# Side-chain edits in a minibinder for a bacterial helix-turn-helix protein

The starting design is an 80-residue helical minibinder set against a bacterial helix-turn-helix protein. Every structure and outcome described here is a computed prediction rather than a measurement.

Target: MIPSLITPIEVQSQLAQRFKMLRLSAGYKRSTLSKRAGVSESSLKRFENSGEISLRNLLRLTHSIGHLQDFNSLFQLPDATSLAELKENIEKKTPKRGRF

Starting design: SNLAEEVRVILDLPPDEARRGFAELIAREPGNEIIRRLSDLYLRFEAIPPDDEAESGDSEELDAAIDAEINRLIRELENQ

In silico complex, binder last:
């Protein structure tokens, strides 16, 4: 069970370990997957060790292993169970510009 | 600092480009020993054999140790 108050570093580590398990489950060596993704083997090793990676290379890796769709749920507006509430929030509360 | 962010970008580049990136940083910051150390660690990290599933645990431990030191040095660079 993952605590709701985890840190960015903890999320990096979790993503790295989950990705490593997906690679190993699929049977790929690092050299094979890095070539498929167009990402250097050094970058893949670094990601699996500490979670450090650019967004571009993370997306290339996840695409190469067939998991790019995992990003579909990220950053969606919360709680779309009420269409009327969502429309009201978009029309009244969603700013067109940052305020800070 | 901006230098730490440049190092992060370099570390995601293909090996030939990364080596050139470190060379450029060293030339721009000739007195910065952290950058020289990062370049040396990168070269060691790149030289480790590619197939980590064929070795015991020694190569993976070395990879992790080098990566940890790289990350420590990047944080040190941020504090300059």
């Amino acid at each position: 069970m993952i605590p709701s108050l985890i840190t960015p570093i903890e999320v990096q580590s979790q993503l790295a370990q989950r990705f490593k398990m997906l690679r190993l489950s699929a049977g790929y060596k690092r050299s094979t997957l890095s070539k498929r993704a167009g990402v250097s083997e050094s970058s893949l090793k670094r990601f699996e060790n500490s979670g450090e990676i650019s967004l571009r290379n993370l997306l290339r890796l996840t695409h190469s292993i067939g998991h790019l769709q995992d990003f579909n749920s990220l950053f969606q507006l919360p709680d779309a169970t009420s269409l009327a509430e969502l429309k009201e929030n978009i029309e009244k509360k969603t700013p067109k510009r940052g305020r800070f | 600092s901006n230098l730490a962010e440049e190092v992060r970008v370099i570390l995601d580049l293909p090996p030939d480009e990364a080596r050139r990136g470190f060379a450029e940083l060293i030339a721009r910051e000739p007195g910065n020993e952290i950058i020289r150390r990062l370049s040396d660690l990168y070269l060691r990290f790149e030289a480790i054999p590619p197939d980590d599933e064929a070795e015991s645990g020694d190569s993976e431990e070395l990879d992790a140790a080098i990566d940890a030191e790289i990350n420590r040095l990047i944080r040190e660079l941020e504090n300059q």

From the binder's first helix, Leu11 and Asp12 hydrogen-bond to target Ser43, Ser54 and Asn57. Phe45, on the third helix, rests against target Ser42, Lys45 and Arg46, and the following loop meets target Lys29, Arg30 and Glu41. The fourth helix presents Glu60, Asp63, Asp67 and Asn71 to a basic, polar surface.

Each candidate carries one edit and is compared with the parent sequence, the best design up to that point.

## 1. Leucine in place of Asp63

Binder Asp63 forms a salt bridge with target Lys45. With leucine, the modelled interface improves, and the edit is carried forward. Leu63 lies against both Lys45 and target Asn49, and binder Asp67 gains a hydrogen bond to Asn49, although binder Leu11 and Phe45 lose some contact. Covering the hydrocarbon stem of the lysine may be worth more than pairing with its charge.

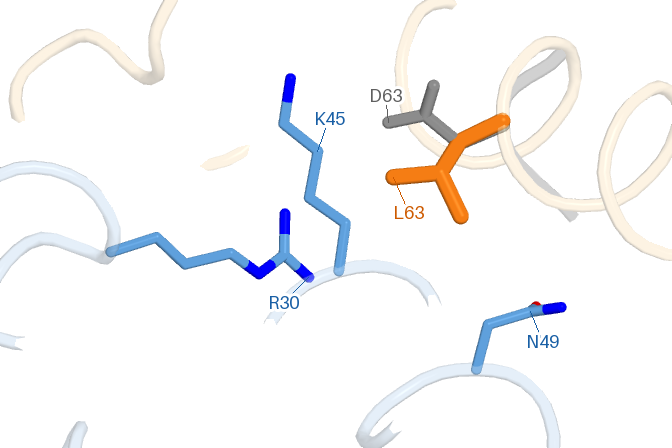
Leucine in place of Asp63 near target Arg30, Lys45 and Asn49, with the old side chain gray, the new one orange and target residues blue. Only one of the repeated predictions is pictured each time, with dashes for its possible hydrogen bonds; a bond that most other predictions lack is treated as absent in the text.

## 2. Asparagine in place of Asp67

Binder Asp67 forms a salt bridge with target Arg46 and hydrogen bonds with target Asn49 and Ser50. The candidate is strongly disfavored by the calculation, which finds no reliable binding arrangement. Asparagine has nearly the same shape but is neutral, so the charge probably matters.

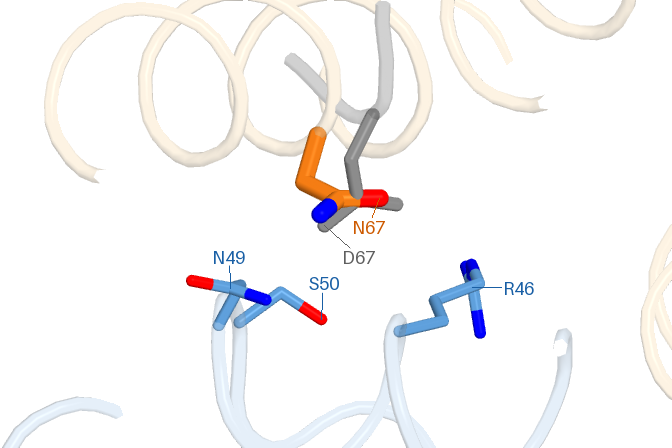
Asparagine in place of Asp67, with target Arg46, Asn49 and Ser50.

## 3. Glutamate in place of Asp67

This edit keeps the binder's charge facing target Arg46 and lengthens the side chain by one carbon. The modelled interface deteriorates sharply, and the binder's placement becomes uncertain. Charge alone seems insufficient, perhaps because the longer chain carries the carboxylate past its partners.

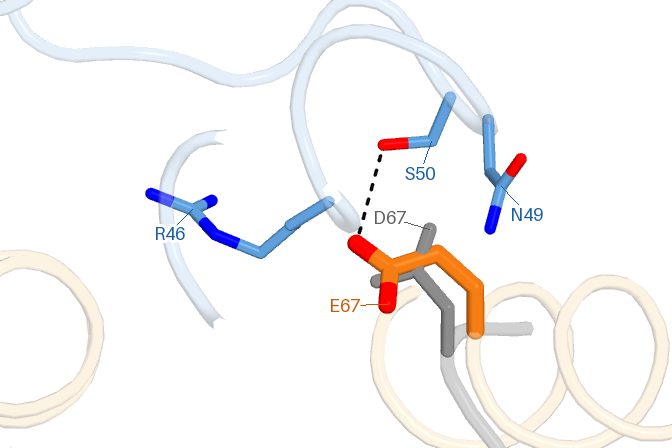
Glutamate in place of Asp67, with target Arg46, Asn49 and Ser50.

## 4. Serine in place of Asp67

Serine offers a small hydroxyl where the binder's aspartate meets target Arg46, Asn49 and Ser50. The calculation strongly disfavors it and yields no trustworthy complex. A short, neutral side chain presumably cannot sustain that network.

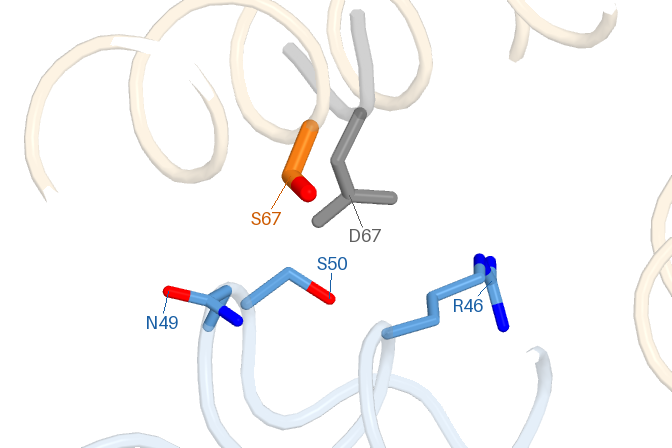
Serine in place of Asp67, with target Arg46, Asn49 and Ser50.

## 5. Alanine in place of Glu60

In the parent sequence, Glu60 on the fourth helix forms a salt bridge with target Arg30. Alanine brings a large deterioration, with no dependable docking of the binder. A methyl group cannot pair with arginine, which suggests that this bridge helps position the helix.

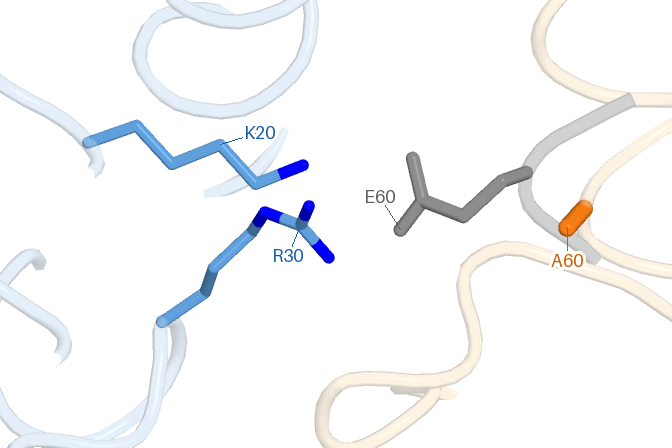
Alanine in place of Glu60, with target Lys20 and Arg30.

## 6. Tryptophan in place of Asp51

Binder loop residue Asp51 now pairs with target Arg30, while also lying near the negative charge of target Glu41. The candidate is disfavored. Trp51 makes no lasting contact with the target, so the salt bridge appears to be lost without any compensating packing.

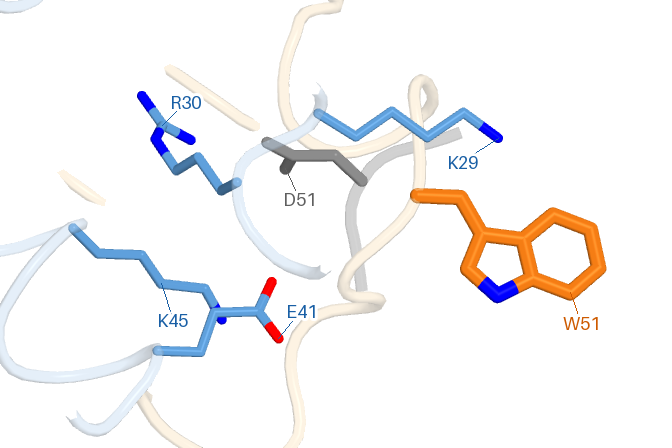
Tryptophan in place of Asp51, with target Lys29, Arg30, Glu41 and Lys45.

## 7. Glutamine in place of Asp51

Glutamine keeps this binder position polar but removes the charge lying between target Arg30 and Glu41. The modelled interface deteriorates. Gln51 finds no consistent partner, and any relief from repulsion by Glu41 seems too small to repay the lost contact with Arg30.

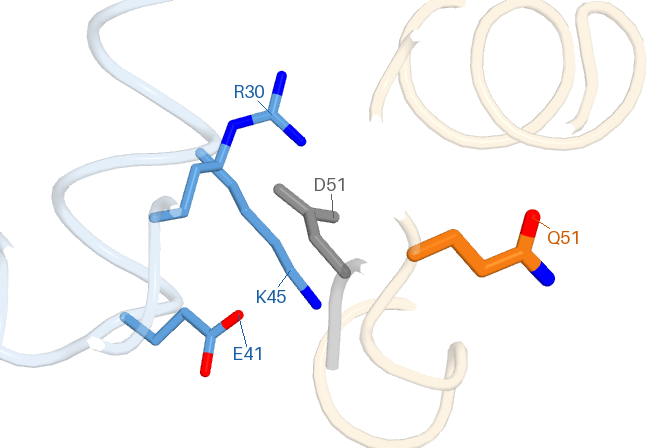
Glutamine in place of Asp51, with target Arg30, Glu41 and Lys45.

## 8. Isoleucine in place of Glu55

Glu55, in the same binder loop, has no persistent target contact. The outcome is essentially unchanged, and the parent sequence is retained. Ile55 does not engage the target either, which probably explains the tolerance.

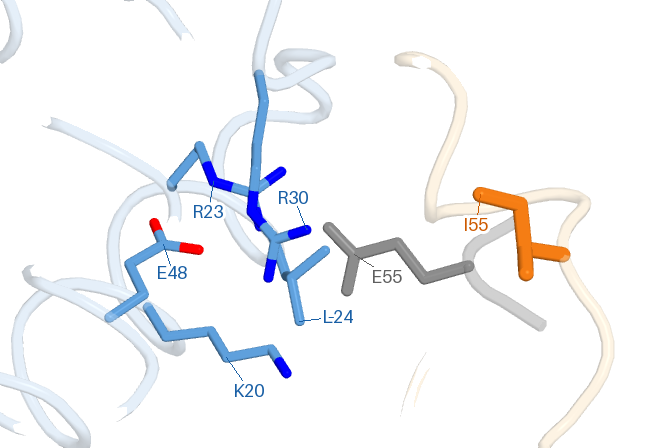
Isoleucine in place of Glu55, with target Lys20, Arg23, Leu24, Arg30 and Glu48.

## 9. Leucine in place of Phe45

The ring of binder Phe45 rests against target Ser42, Lys45 and Arg46. Leucine is favored by the calculation and joins Leu63 in the parent sequence. It keeps the packing with Ser42 and Arg46 but not with Lys45, and binder Glu46 loses a hydrogen bond to Ser42. These contacts do not explain the gain, though a smaller side chain may fit more easily.

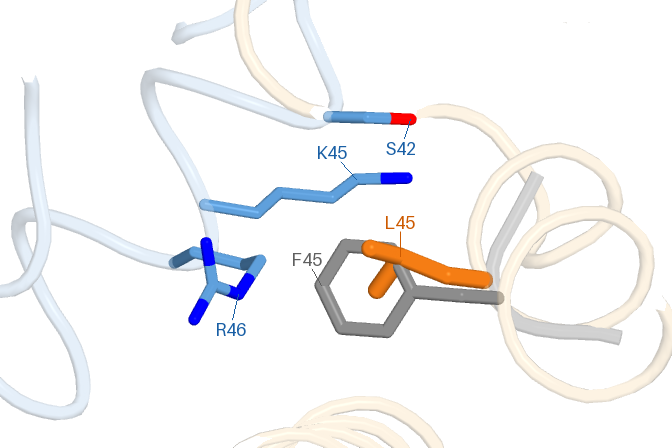
Leucine in place of Phe45, with target Ser42, Lys45 and Arg46.

## 10. Proline in place of Asp52

Binder loop residue Asp52 only grazes target Lys29. The modelled interface improves, and proline is carried forward. Pro52 has no regular target contact, but binder Pro50 gains a backbone hydrogen bond to target Arg30 and packing against Glu41, while binder Asp51 settles against Lys29. Binder Glu55 gives up a salt bridge to target Arg23, apparently an unsteady one. Proline restricts the backbone and may hold its neighbors in a useful shape.

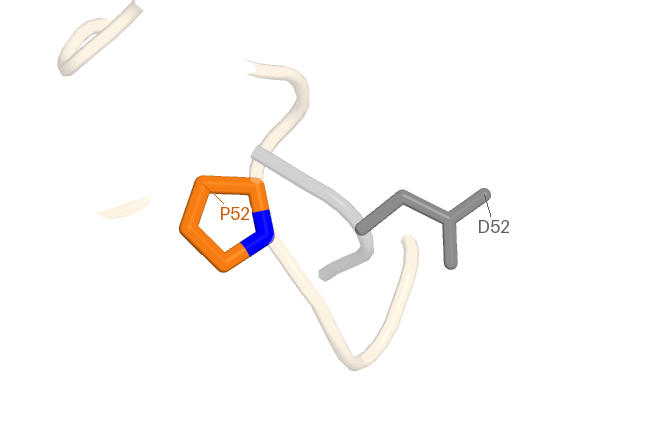
Proline in place of Asp52, with the old binder laid onto the new pose and no target residue close enough to draw.

## 11. Aspartate in place of Pro50

Binder Pro50 lies against target Glu41 and hydrogen-bonds through its backbone to target Arg30. The calculation disfavors the edit. Asp50 touches target Lys29 and hydrogen-bonds to Arg30 and Ser31, but binder Asp51 loses its hold on Lys29 and Arg30. Binder Pro15 and Tyr42 gain packing, while Asp50 and binder Glu46 both come near Glu41. Repulsion and the displacement of Asp51 plausibly outweigh the new contacts.

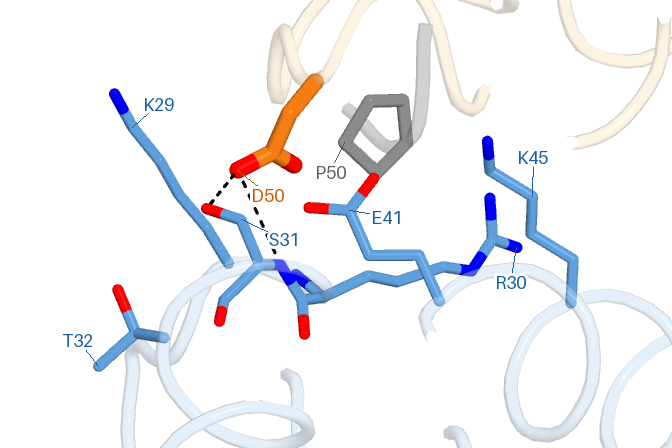
Aspartate in place of Pro50, with target Lys29, Arg30, Ser31, Thr32, Glu41 and Lys45.

## 12. Methionine in place of Glu46

Glu46, on the binder's third helix, makes only glancing contact with target Ser42 and Lys45. The candidate is strongly disfavored. Met46 does not stay in touch with the target, but losing such light contacts hardly accounts for so large an effect.

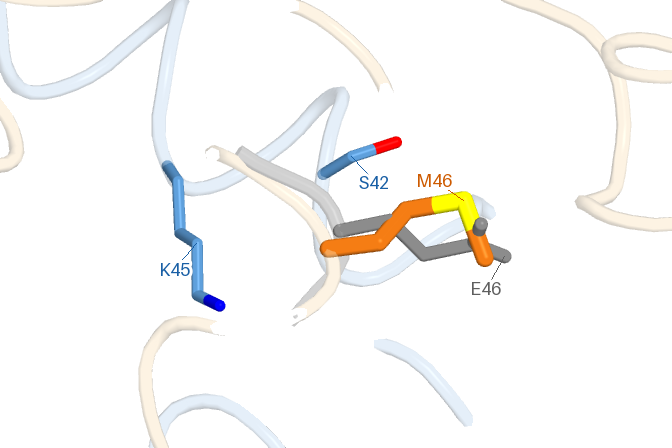
Methionine in place of Glu46, with target Ser42 and Lys45.

## 13. Threonine in place of Ile48

Binder loop residue Ile48 hydrogen-bonds to target Lys45 through its backbone. The calculation rates the candidate about level with the parent sequence, which stays in place. Thr48 keeps that bond and adds one from its side chain, perhaps gaining little because water competes for the same groups.

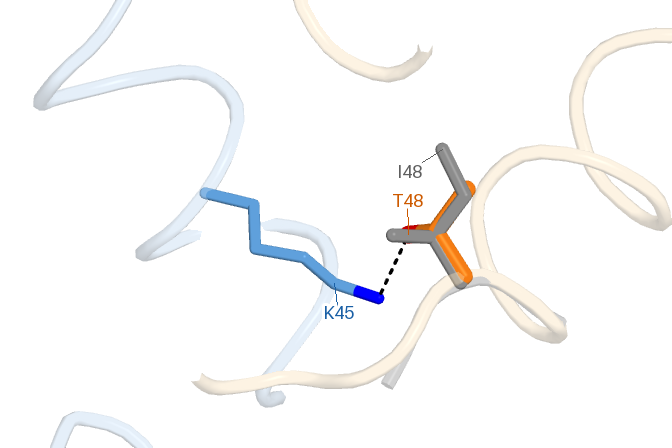
Threonine in place of Ile48, with target Lys45.

## 14. Glutamate in place of Asp51

In the current parent sequence, binder Asp51 nestles against target Lys29 and Arg30, hydrogen-bonding to the backbone of Arg30 and Ser31 and to the Ser31 side chain. Glutamate is disfavored. It still touches Lys29 but trades the hydrogen bonds for a salt bridge with target Arg23. The site seems to suit aspartate's short reach as well as its charge.

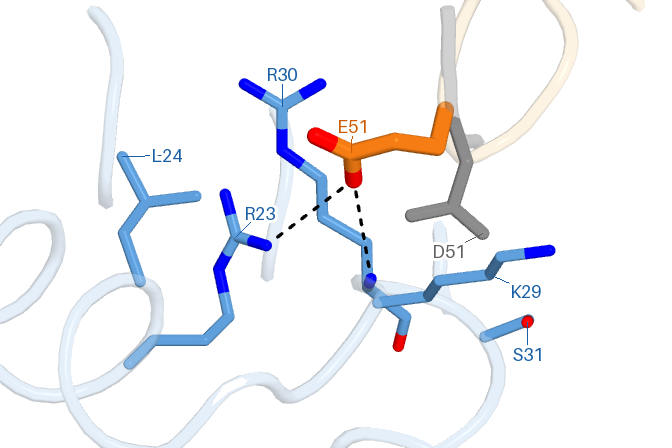
Glutamate in place of Asp51, with target Arg23, Leu24, Lys29, Arg30 and Ser31.

## 15. Tyrosine in place of Asp67

An aromatic side chain replaces the binder carboxylate that links target Arg46, Asn49 and Ser50. The modelled interface deteriorates severely, leaving no credible placement. As with the other replacements here, the likely cause is the loss of a short, charged group, and bulk may add to the cost.

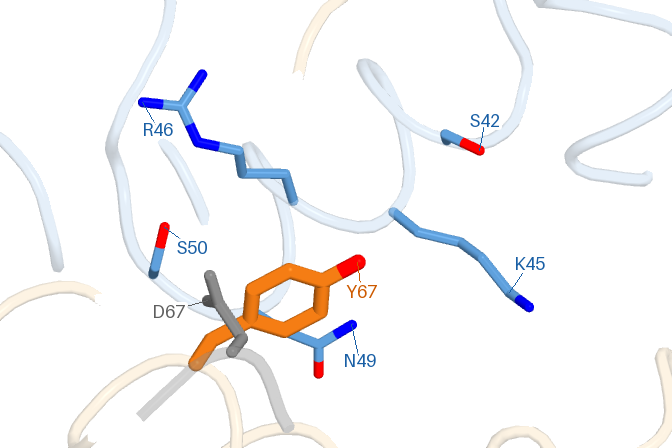
Tyrosine in place of Asp67, with target Ser42, Lys45, Arg46, Asn49 and Ser50.

## 16. Phenylalanine in place of Asp51

This edit puts a nonpolar ring where the binder's aspartate meets target Lys29, Arg30 and Ser31. It is strongly disfavored. Phe51 has no stable target contact, and binder Pro50 also loses its contacts with Arg30 and Glu41. Without the aspartate's hydrogen bonds, this stretch of loop probably pulls away.

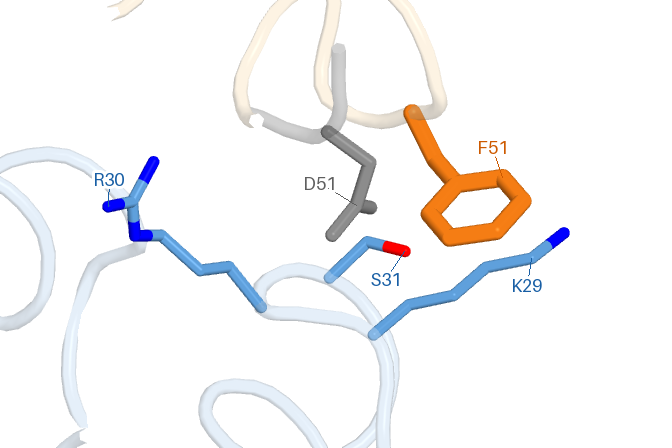
Phenylalanine in place of Asp51, with target Lys29, Arg30 and Ser31.

## 17. Serine in place of Leu63

Binder Leu63 covers target Lys45 and Asn49. With serine, the modelled interface deteriorates. Ser63 scarcely reaches either residue, and hydrogen bonds from binder Asp67 to Asn49 and from binder Asp12 to target Ser43 disappear. Leucine's advantage over both serine and aspartate suggests a preference for nonpolar bulk.

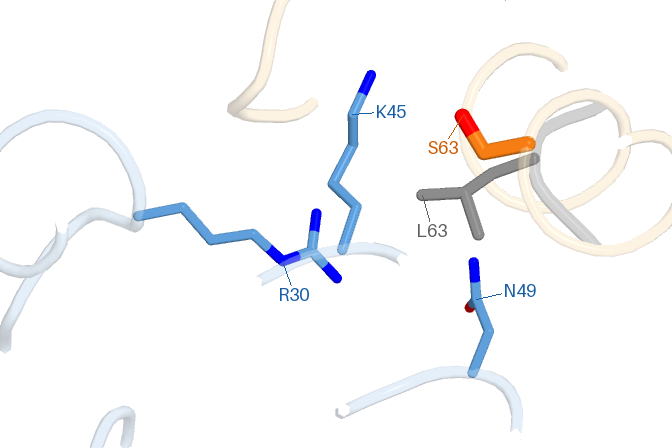
Serine in place of Leu63, with target Arg30, Lys45 and Asn49.

## The final design and what the target wants

The best design is the tenth candidate, which combines Leu45, Pro52 and Leu63. The calculation strongly favors it over the start and predicts its interface with confidence.

Final design: SNLAEEVRVILDLPPDEARRGFAELIAREPGNEIIRRLSDLYLRLEAIPPDPEAESGDSEELLAAIDAEINRLIRELENQ

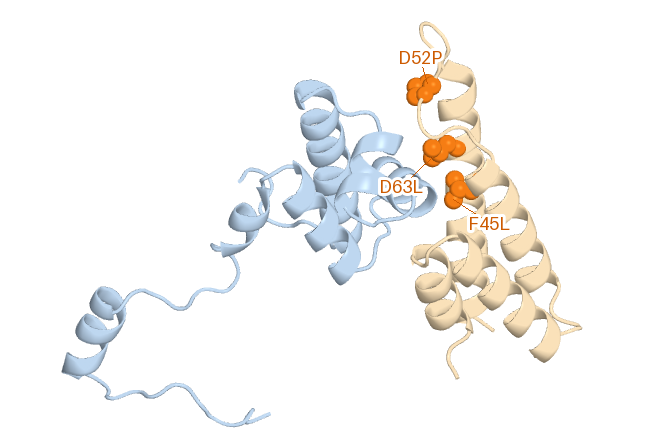
The whole final complex, with the target pale blue, the binder pale orange and the side chains that differ from the start as orange spheres.

The predictions favor precisely placed acidic side chains on the binder: Asp67 against target Arg46, Asn49 and Ser50, Asp51 against target Lys29, Arg30 and Ser31, and Glu60 between target Lys20 and Arg30. They favor leucine at binder position 63, over target Lys45 and Asn49, and at position 45, against target Ser42 and Arg46. Prolines at binder positions 50 and 52 are preferred, probably because they shape the loop around Asp51. Binder Leu11, Asp12 and Asn71 also hydrogen-bond to the target, but alternatives to them are untested.

The calculations argue against lengthening or neutralizing Asp51 and Asp67, truncating Glu60, shrinking Leu63, or adding negative charge near target Glu41. They also favor keeping binder Glu46 over methionine, for reasons that remain unclear. Binder positions 48 and 55 tolerate the edits tried, with no predicted benefit.